User: The target is the flagella biosynthesis regulatory protein FliT, from Erwiniaceae: MSHLPHVFETYQHLLSLSQNMLRLANDGEWDALIATEVDYVSAVEKMALVTQKHSLSDRTLQQIRPVLRHLIDNETEVKRLLQQRQDELSRLIAGSTTQRNVLHAYGNLSGQLLMPHDHN

The starting binder is a nanobody: QVQLVESGGGLVQAGGSLRLSCAASRSTFLIIRMGWYRQAPGKQRELVADITRRGSTNYADSVKGRFTIARDNAKNTAYLQMNSLKPEDTAVYYCNARYALLPDLSLWGQGTQVTVSS

Predicted starting complex, target first:
Amino acid sequence: MSHLPHVFETYQHLLSLSQNMLRLANDGEWDALIATEVDYVSAVEKMALVTQKHSLSDRTLQQIRPVLRHLIDNETEVKRLLQQRQDELSRLIAGSTTQRNVLHAYGNLSGQLLMPHDHN
Amino acid sequence: QVQLVESGGGLVQAGGSLRLSCAASRSTFLIIRMGWYRQAPGKQRELVADITRRGSTNYADSVKGRFTIARDNAKNTAYLQMNSLKPEDTAVYYCNARYALLPDLSLWGQGTQVTVSS
């Protein structure tokens, strides 16, 4: 039974990171959002290693499903806000190379977070 | 909830090629692995290939060198390129996705038939 407390603690940690990412996206704190998304992905991968060795009961799965849905919904909203920011910068950037470079960096990172290539 | 939709199956002569696609309805970091299983009539479902978000791949011995799996995270889609097809590759091919946080919770597509004629 030592495994169930670790599972719930890990979900609580992921929820905290997820909620922080959503707050950072709403606040326009894009550099901090990028750093937090890296932490989130690392935490997801670490959790996958921990939980691959367990068969979870149906009761536990029912308790976790709402958390999983919330995490997925938060990811969707963060991506929406990033896309909205990218669109706004594209409209503003016609006259500024510096703003274009920032938009390119954020646009690439958003796509890269969906298709990470950094572990090779 | 995320849904998986396969496409690209069909009838092909031995030695031919097919490309299967599996599209997930939502993108999420929580899907850590996507892959393909196949089931021939009267047989157990078996792993064909899978791929992680970071691009690490795994193949069944029977398909190594003939099949290639790829993943486009931006499109939420996995692809299985099947070359040098043999009659024993005939099966229903199912897309599968695994959540990181619930290893017993897998997503399955509806299946797509691949038939290889001799």
């Amino acid at each position: 039974m030592s495994h169930l407390p670790h599972v719930f603690e890990t979900y609580q940690h992921l929820l905290s990171l997820s909620q922080n990412m959503l707050r950072l996206a709403n606040d326009g704190e894009w550099d901090a959002l990028i750093a937090t998304e890296v932490d989130y992905v690392s935490a997801v991968e670490k959790m996958a290693l921990v939980t691959q060795k367990h068969s979870l009961s149906d009761r536990t799965l029912q308790q976790i499903r709402p958390v999983l849905r919330h995490l997925i919904d938060n990811e969707t909203e963060v991506k929406r806000l990033l896309q909205q920011r990218q669109d706004e910068l594209s409209r503003l950037i016609a006259g500024s190379t510096t703003q274009r470079n920032v938009l390119h960096a954020y646009g690439n990172l958003s796509g890269q977070l969906l298709m990470p290539h950094d572990h090779n | 909830q995320v849904q998986l939709v396969e496409s690209g199956g069909g009838l092909v002569q031995a030695g031919g090629s097919l490309r299967l696609s599996c599209a997930a309805s939502r993108s999420t970091f929580l899907i850590i692995r996507m892959g393909w299983y196949r089931q021939a009539p009267g047989k157990q479902r078996e792993l064909v290939a899978d791929i992680t978000r970071r691009g690490s791949t795994n193949y069944a011995d029977s398909v190594k060198g003939r099949f290639t799996i790829a993943r486009d995270n931006a499109k939420n889609t996995a692809y299985l390129q099947m070359n040098s097809l043999k009659p024993e590759d005939t099966a229903v091919y199912y897309c599968n996705a695994r959540y990181a946080l619930l290893p017993d919770l897998s997503l399955w597509g509806q299946g797509t038939q691949v038939t290889v004629s001799s």

Advisor: All structures and binding outcomes here are computed predictions, not measurements.

User: Numbering the nanobody sequentially, does T28P send binding up, down or nowhere?

Advisor: Down, by prediction. Proline removes a hydroxyl and restricts the CDR1 backbone, but neither version docks reliably, so the cause is unclear.

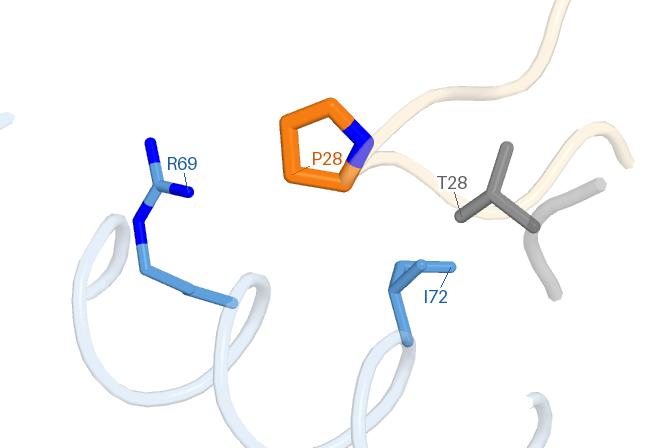
T28P near target R69 and I72, with the old binder overlaid on the new pose, the old side chain gray, the new orange and target residues blue. Dashes in these pictures mark polar contacts in a single prediction; some don't hold up in repeat predictions, and the text doesn't count them.

User: Would S56Y tighten or loosen the grip?

Advisor: Likely neither. Swapping a small CDR2 serine for an aromatic ring leaves the binder without a dependable pose.

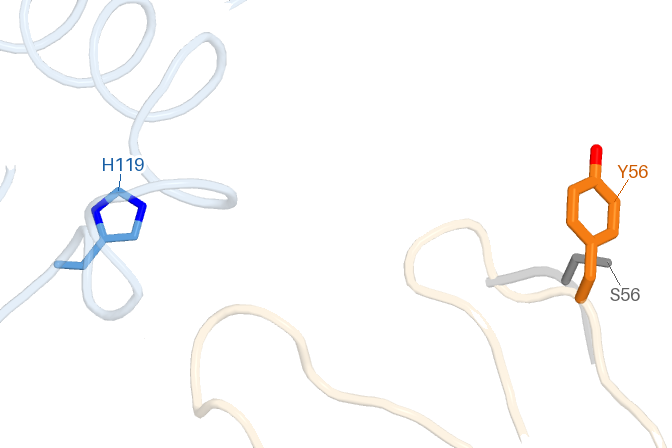
S56Y with target H119.

User: Does R26G strengthen the hold?

Advisor: No, predicted binding weakens. CDR1 loses a positive charge and gains flexibility, though with both poses uncertain, no particular contact can be blamed.

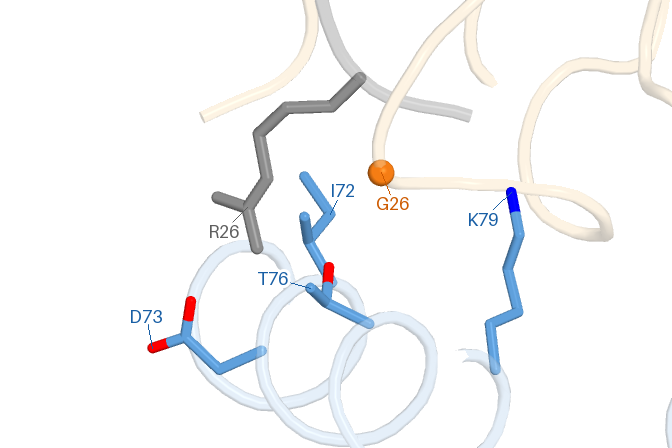
R26G with target I72, D73, T76 and K79.

User: What happens with F29R/D104R?

Advisor: Binding probably deteriorates. Arginines replace a CDR1 aromatic and a CDR3 acid. Docking stays unresolved, and either mutation could be responsible.

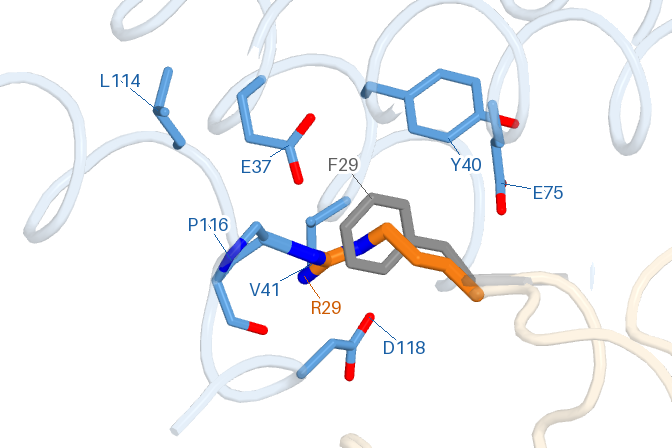
F29R with target E37, Y40, V41 and E75.

User: Does G55L undermine the incumbent?

Advisor: No, it is predicted to keep pace. Adding a hydrophobic side chain to CDR2 does not settle where the binder sits.

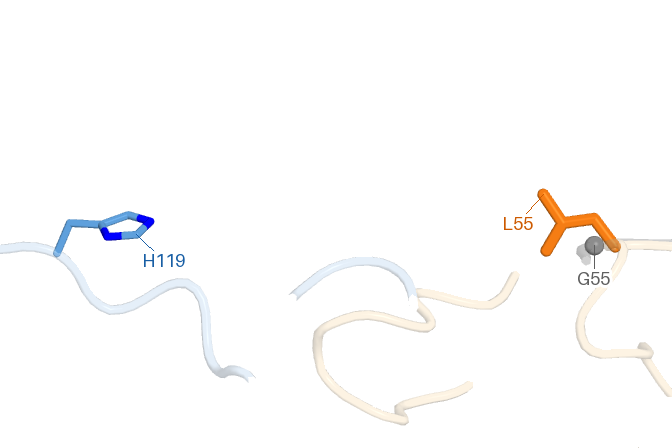
G55L with target H119.

User: After L30G/L102S, how well does it bind?

Advisor: Probably less well. CDR1 and CDR3 each lose a leucine. Less hydrophobic surface may matter, but there are no trustworthy contacts to confirm it.

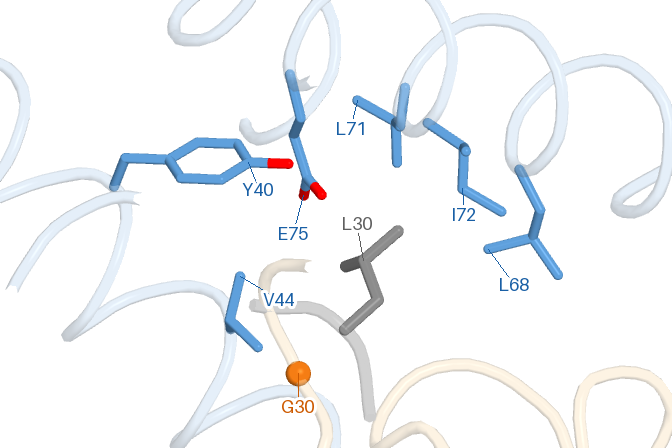
L30G with target V44, L68, L71 and I72.

User: Up, down or flat for G55S?

Advisor: Flat, in the prediction. A small polar side chain does no more here than leucine, and the pose remains uncertain.

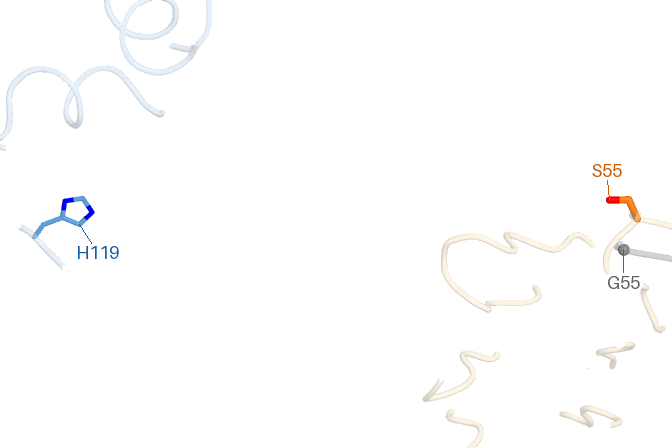
G55S with target H119.

User: Would L101F tighten or loosen the grip?

Advisor: Neither, most likely. This CDR3 position stays hydrophobic while growing larger. Without a reliable pose, that says little about the room available, and the starting design remains the incumbent.

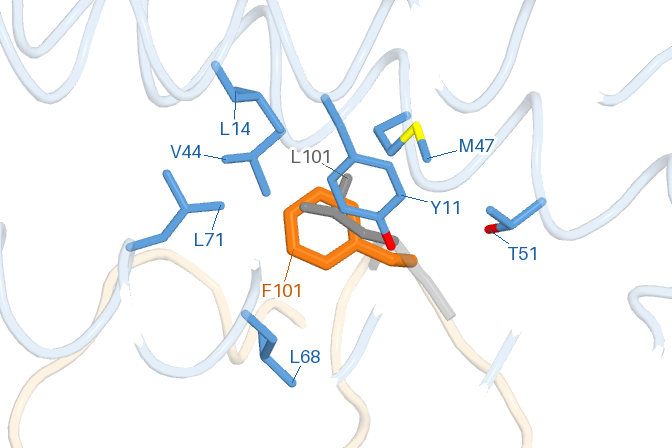
L101F with target Y11, L14, M47 and L71.

User: Does F29K/Y99F strengthen the hold?

Advisor: Yes, predicted binding strengthens, and this mutant becomes the incumbent. A well-defined pose appears. In CDR1, K29 lies against target E37, Y40 and V41, forms a salt bridge with E37, and makes a backbone hydrogen bond to E75. In CDR3, F99 rests on target L68.

Lysine offers a greasy stem and a charged tip, which suits a hydrophobic patch beside an acid, while dropping tyrosine's hydroxyl may suit L68. Neither mutation can take the credit alone. Positive charge at 29 is no guarantee either, since arginine there fared worse when paired with D104R.

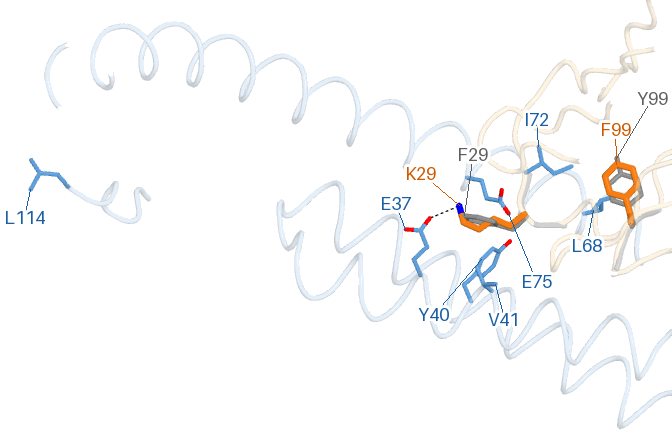
F29K/Y99F with target E37, Y40, V41, L68 and E75.

User: What happens with L30I/R54P?

Advisor: Binding probably deteriorates, and the pose becomes uncertain. In the incumbent, L30 nestles against target V44, L68, L71 and I72, while R54 in CDR2 forms a salt bridge with target E45. Isoleucine branches closer to the backbone and may fit differently, and proline cannot supply the charge. Either could explain the drop.

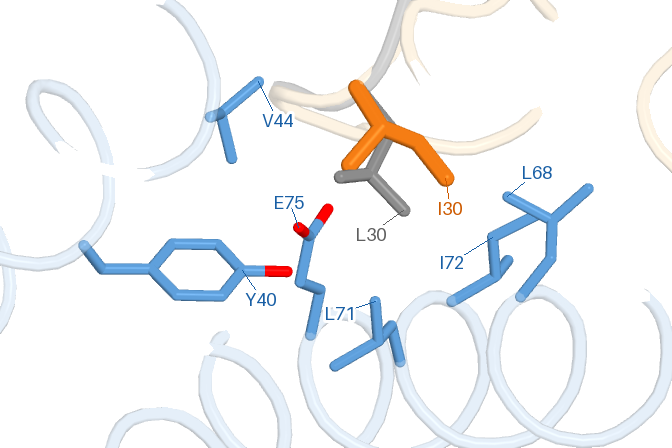
L30I with target V44, L68, L71 and I72.

User: Does K29S/I32V undermine the incumbent?

Advisor: Yes, it is predicted to, and docking is no longer reliable. Serine lacks the reach and charge that K29 brings to target E37, Y40 and V41. Valine trims the CDR1 side chain resting on target A48. Losing lysine looks the larger chemical change, though this mutant cannot separate the two.

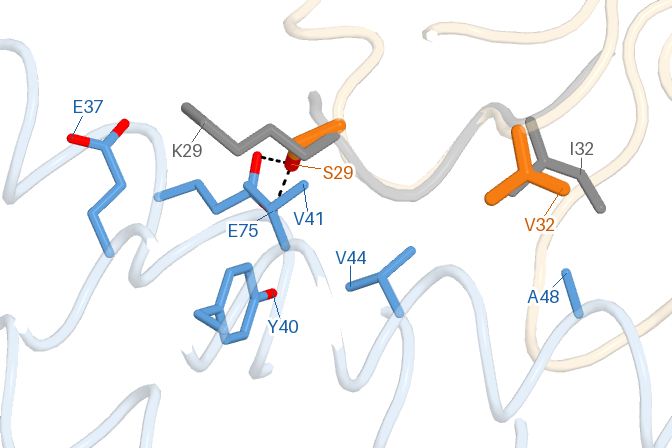
K29S/I32V with target E37, Y40, V41 and A48.

User: After S27N/I32S, how well does it bind?

Advisor: Probably far less well, with no dependable pose. S27 in CDR1 only grazes target E75 and K79, whereas I32 packs against A48. A polar serine may be a poor partner for that methyl group, although the bulkier asparagine could also contribute.

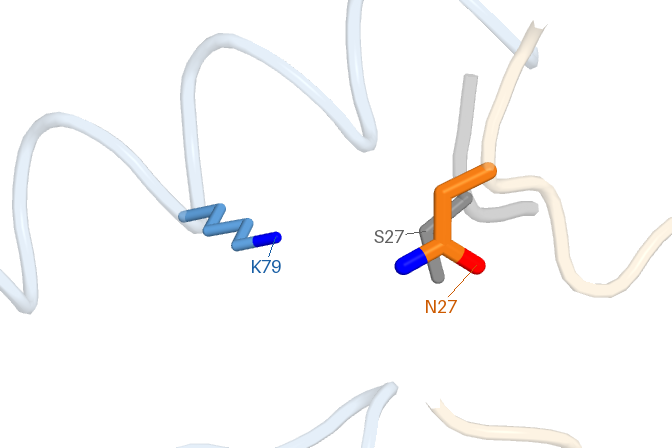
S27N with target K79.

User: Up, down or flat for L105E?

Advisor: Sharply up, by prediction, making this the incumbent. L105 in CDR3 merely leans on target R65, while glutamate forms a salt bridge with it. Matching that charge plausibly explains the gain, which comes even though K29 loses its packing and salt bridge with target E37, and L30 loses contact with target I72.

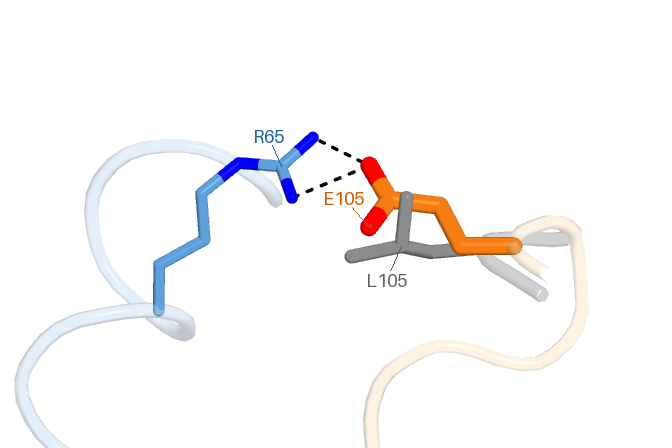
L105E with target R65.

User: Would I32V/S106P tighten or loosen the grip?

Advisor: It is expected to tighten it, and both mutations carry forward. V32 keeps the packing on target A48, and neither serine nor proline at 106 touches the target consistently, so contacts do not explain the gain. Proline might stiffen CDR3 helpfully. Valine is tolerated here, which casts more suspicion on K29S in the earlier pair.

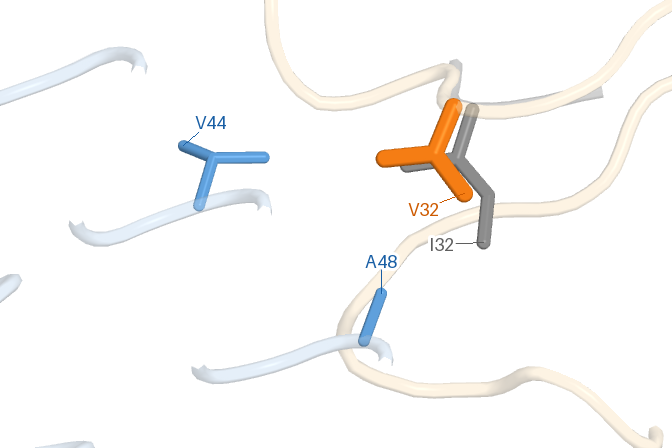
I32V with target V44 and A48.

User: Does P103G strengthen the hold?

Advisor: Yes, predicted binding strengthens, giving a new incumbent. P103 in CDR3 packs against target T51, whereas glycine only brushes T51, H54 and L56. The pose shifts: binder T28 gains packing on target I72, F99 loses it, and K29 recovers its packing and salt bridge with target E37. A more flexible backbone may let the binder settle better overall, despite less local contact.

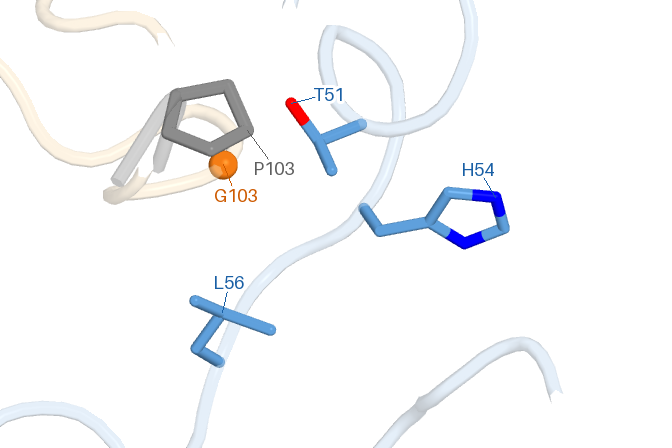
P103G with target T51, H54 and L56, the old binder overlaid on the new pose.

User: What happens with L101Y?

Advisor: Binding probably deteriorates badly, so the incumbent stays. L101 sits among target M47, I64, V67, L68 and L71, with a backbone hydrogen bond to Y11. Tyrosine keeps M47, I64 and L71 and packs on Y11 and L14, but loses V67, L68 and that bond. Nearby, binder D104 loses its packing on target H54 and S55 and its backbone hydrogen bond with H54.

The larger, hydroxyl-bearing ring seems to fit poorly and displace the loop. Phenylalanine was neutral earlier, but in a binder with no settled pose, so it cannot tell us whether size or polarity is responsible.

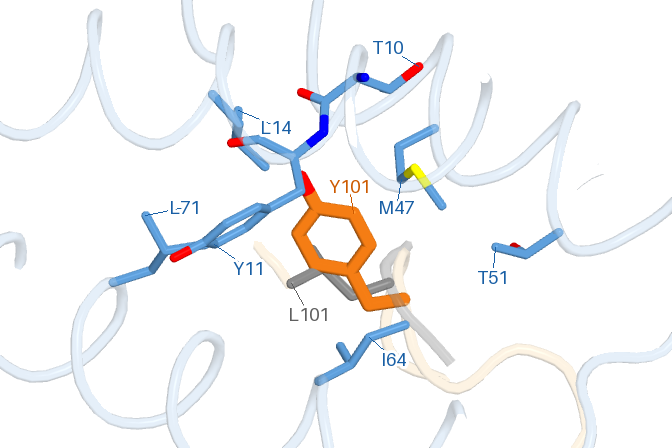
L101Y with target Y11, L14, M47, I64 and L71.

User: Which design is best overall?

Advisor: The one carrying F29K/I32V/Y99F/P103G/L105E/S106P, which has a confidently modelled interface and is predicted to bind far better than the start: QVQLVESGGGLVQAGGSLRLSCAASRSTKLIVRMGWYRQAPGKQRELVADITRRGSTNYADSVKGRFTIARDNAKNTAYLQMNSLKPEDTAVYYCNARFALLGDEPLWGQGTQVTVSS

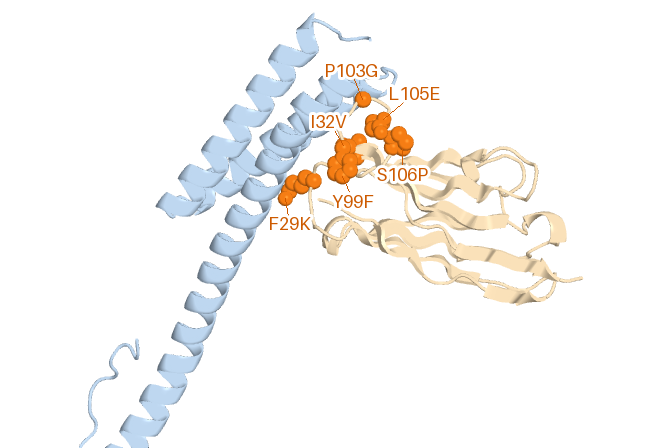
The final complex, with the target pale blue, the binder pale orange and side chains that differ from the start as orange spheres.

User: What does this target want from a binder?

Advisor: The predictions favor hydrophobic packing on its helices, bordered by matched charges. Binder L30 covers target V44, L68 and L71, L101 fits among M47, I64, V67, L68 and L71, and L102 covers L61, R65 and L68. F99 adds packing on L68, and valine or isoleucine at 32 meets A48.

Around that core, the clearest preference is glutamate at binder 105 facing target R65. Binder R26, K29 and R54 pair with target D73, E37 and E45, respectively. Hydrogen bonds link binder R26 to target T76, T28 and K29 to E75, A100 to T51, and D104 to H54 and S55. Glycine at binder 103 is favored over proline, perhaps for its flexibility.

The predictions disfavor tyrosine at binder 101 and, from before the pose was defined, glycine at 26 and proline at 28. Paired mutations also suggest caution about removing the charges at 29 and 54, changing the leucines at 30 and 102, or making 32 polar.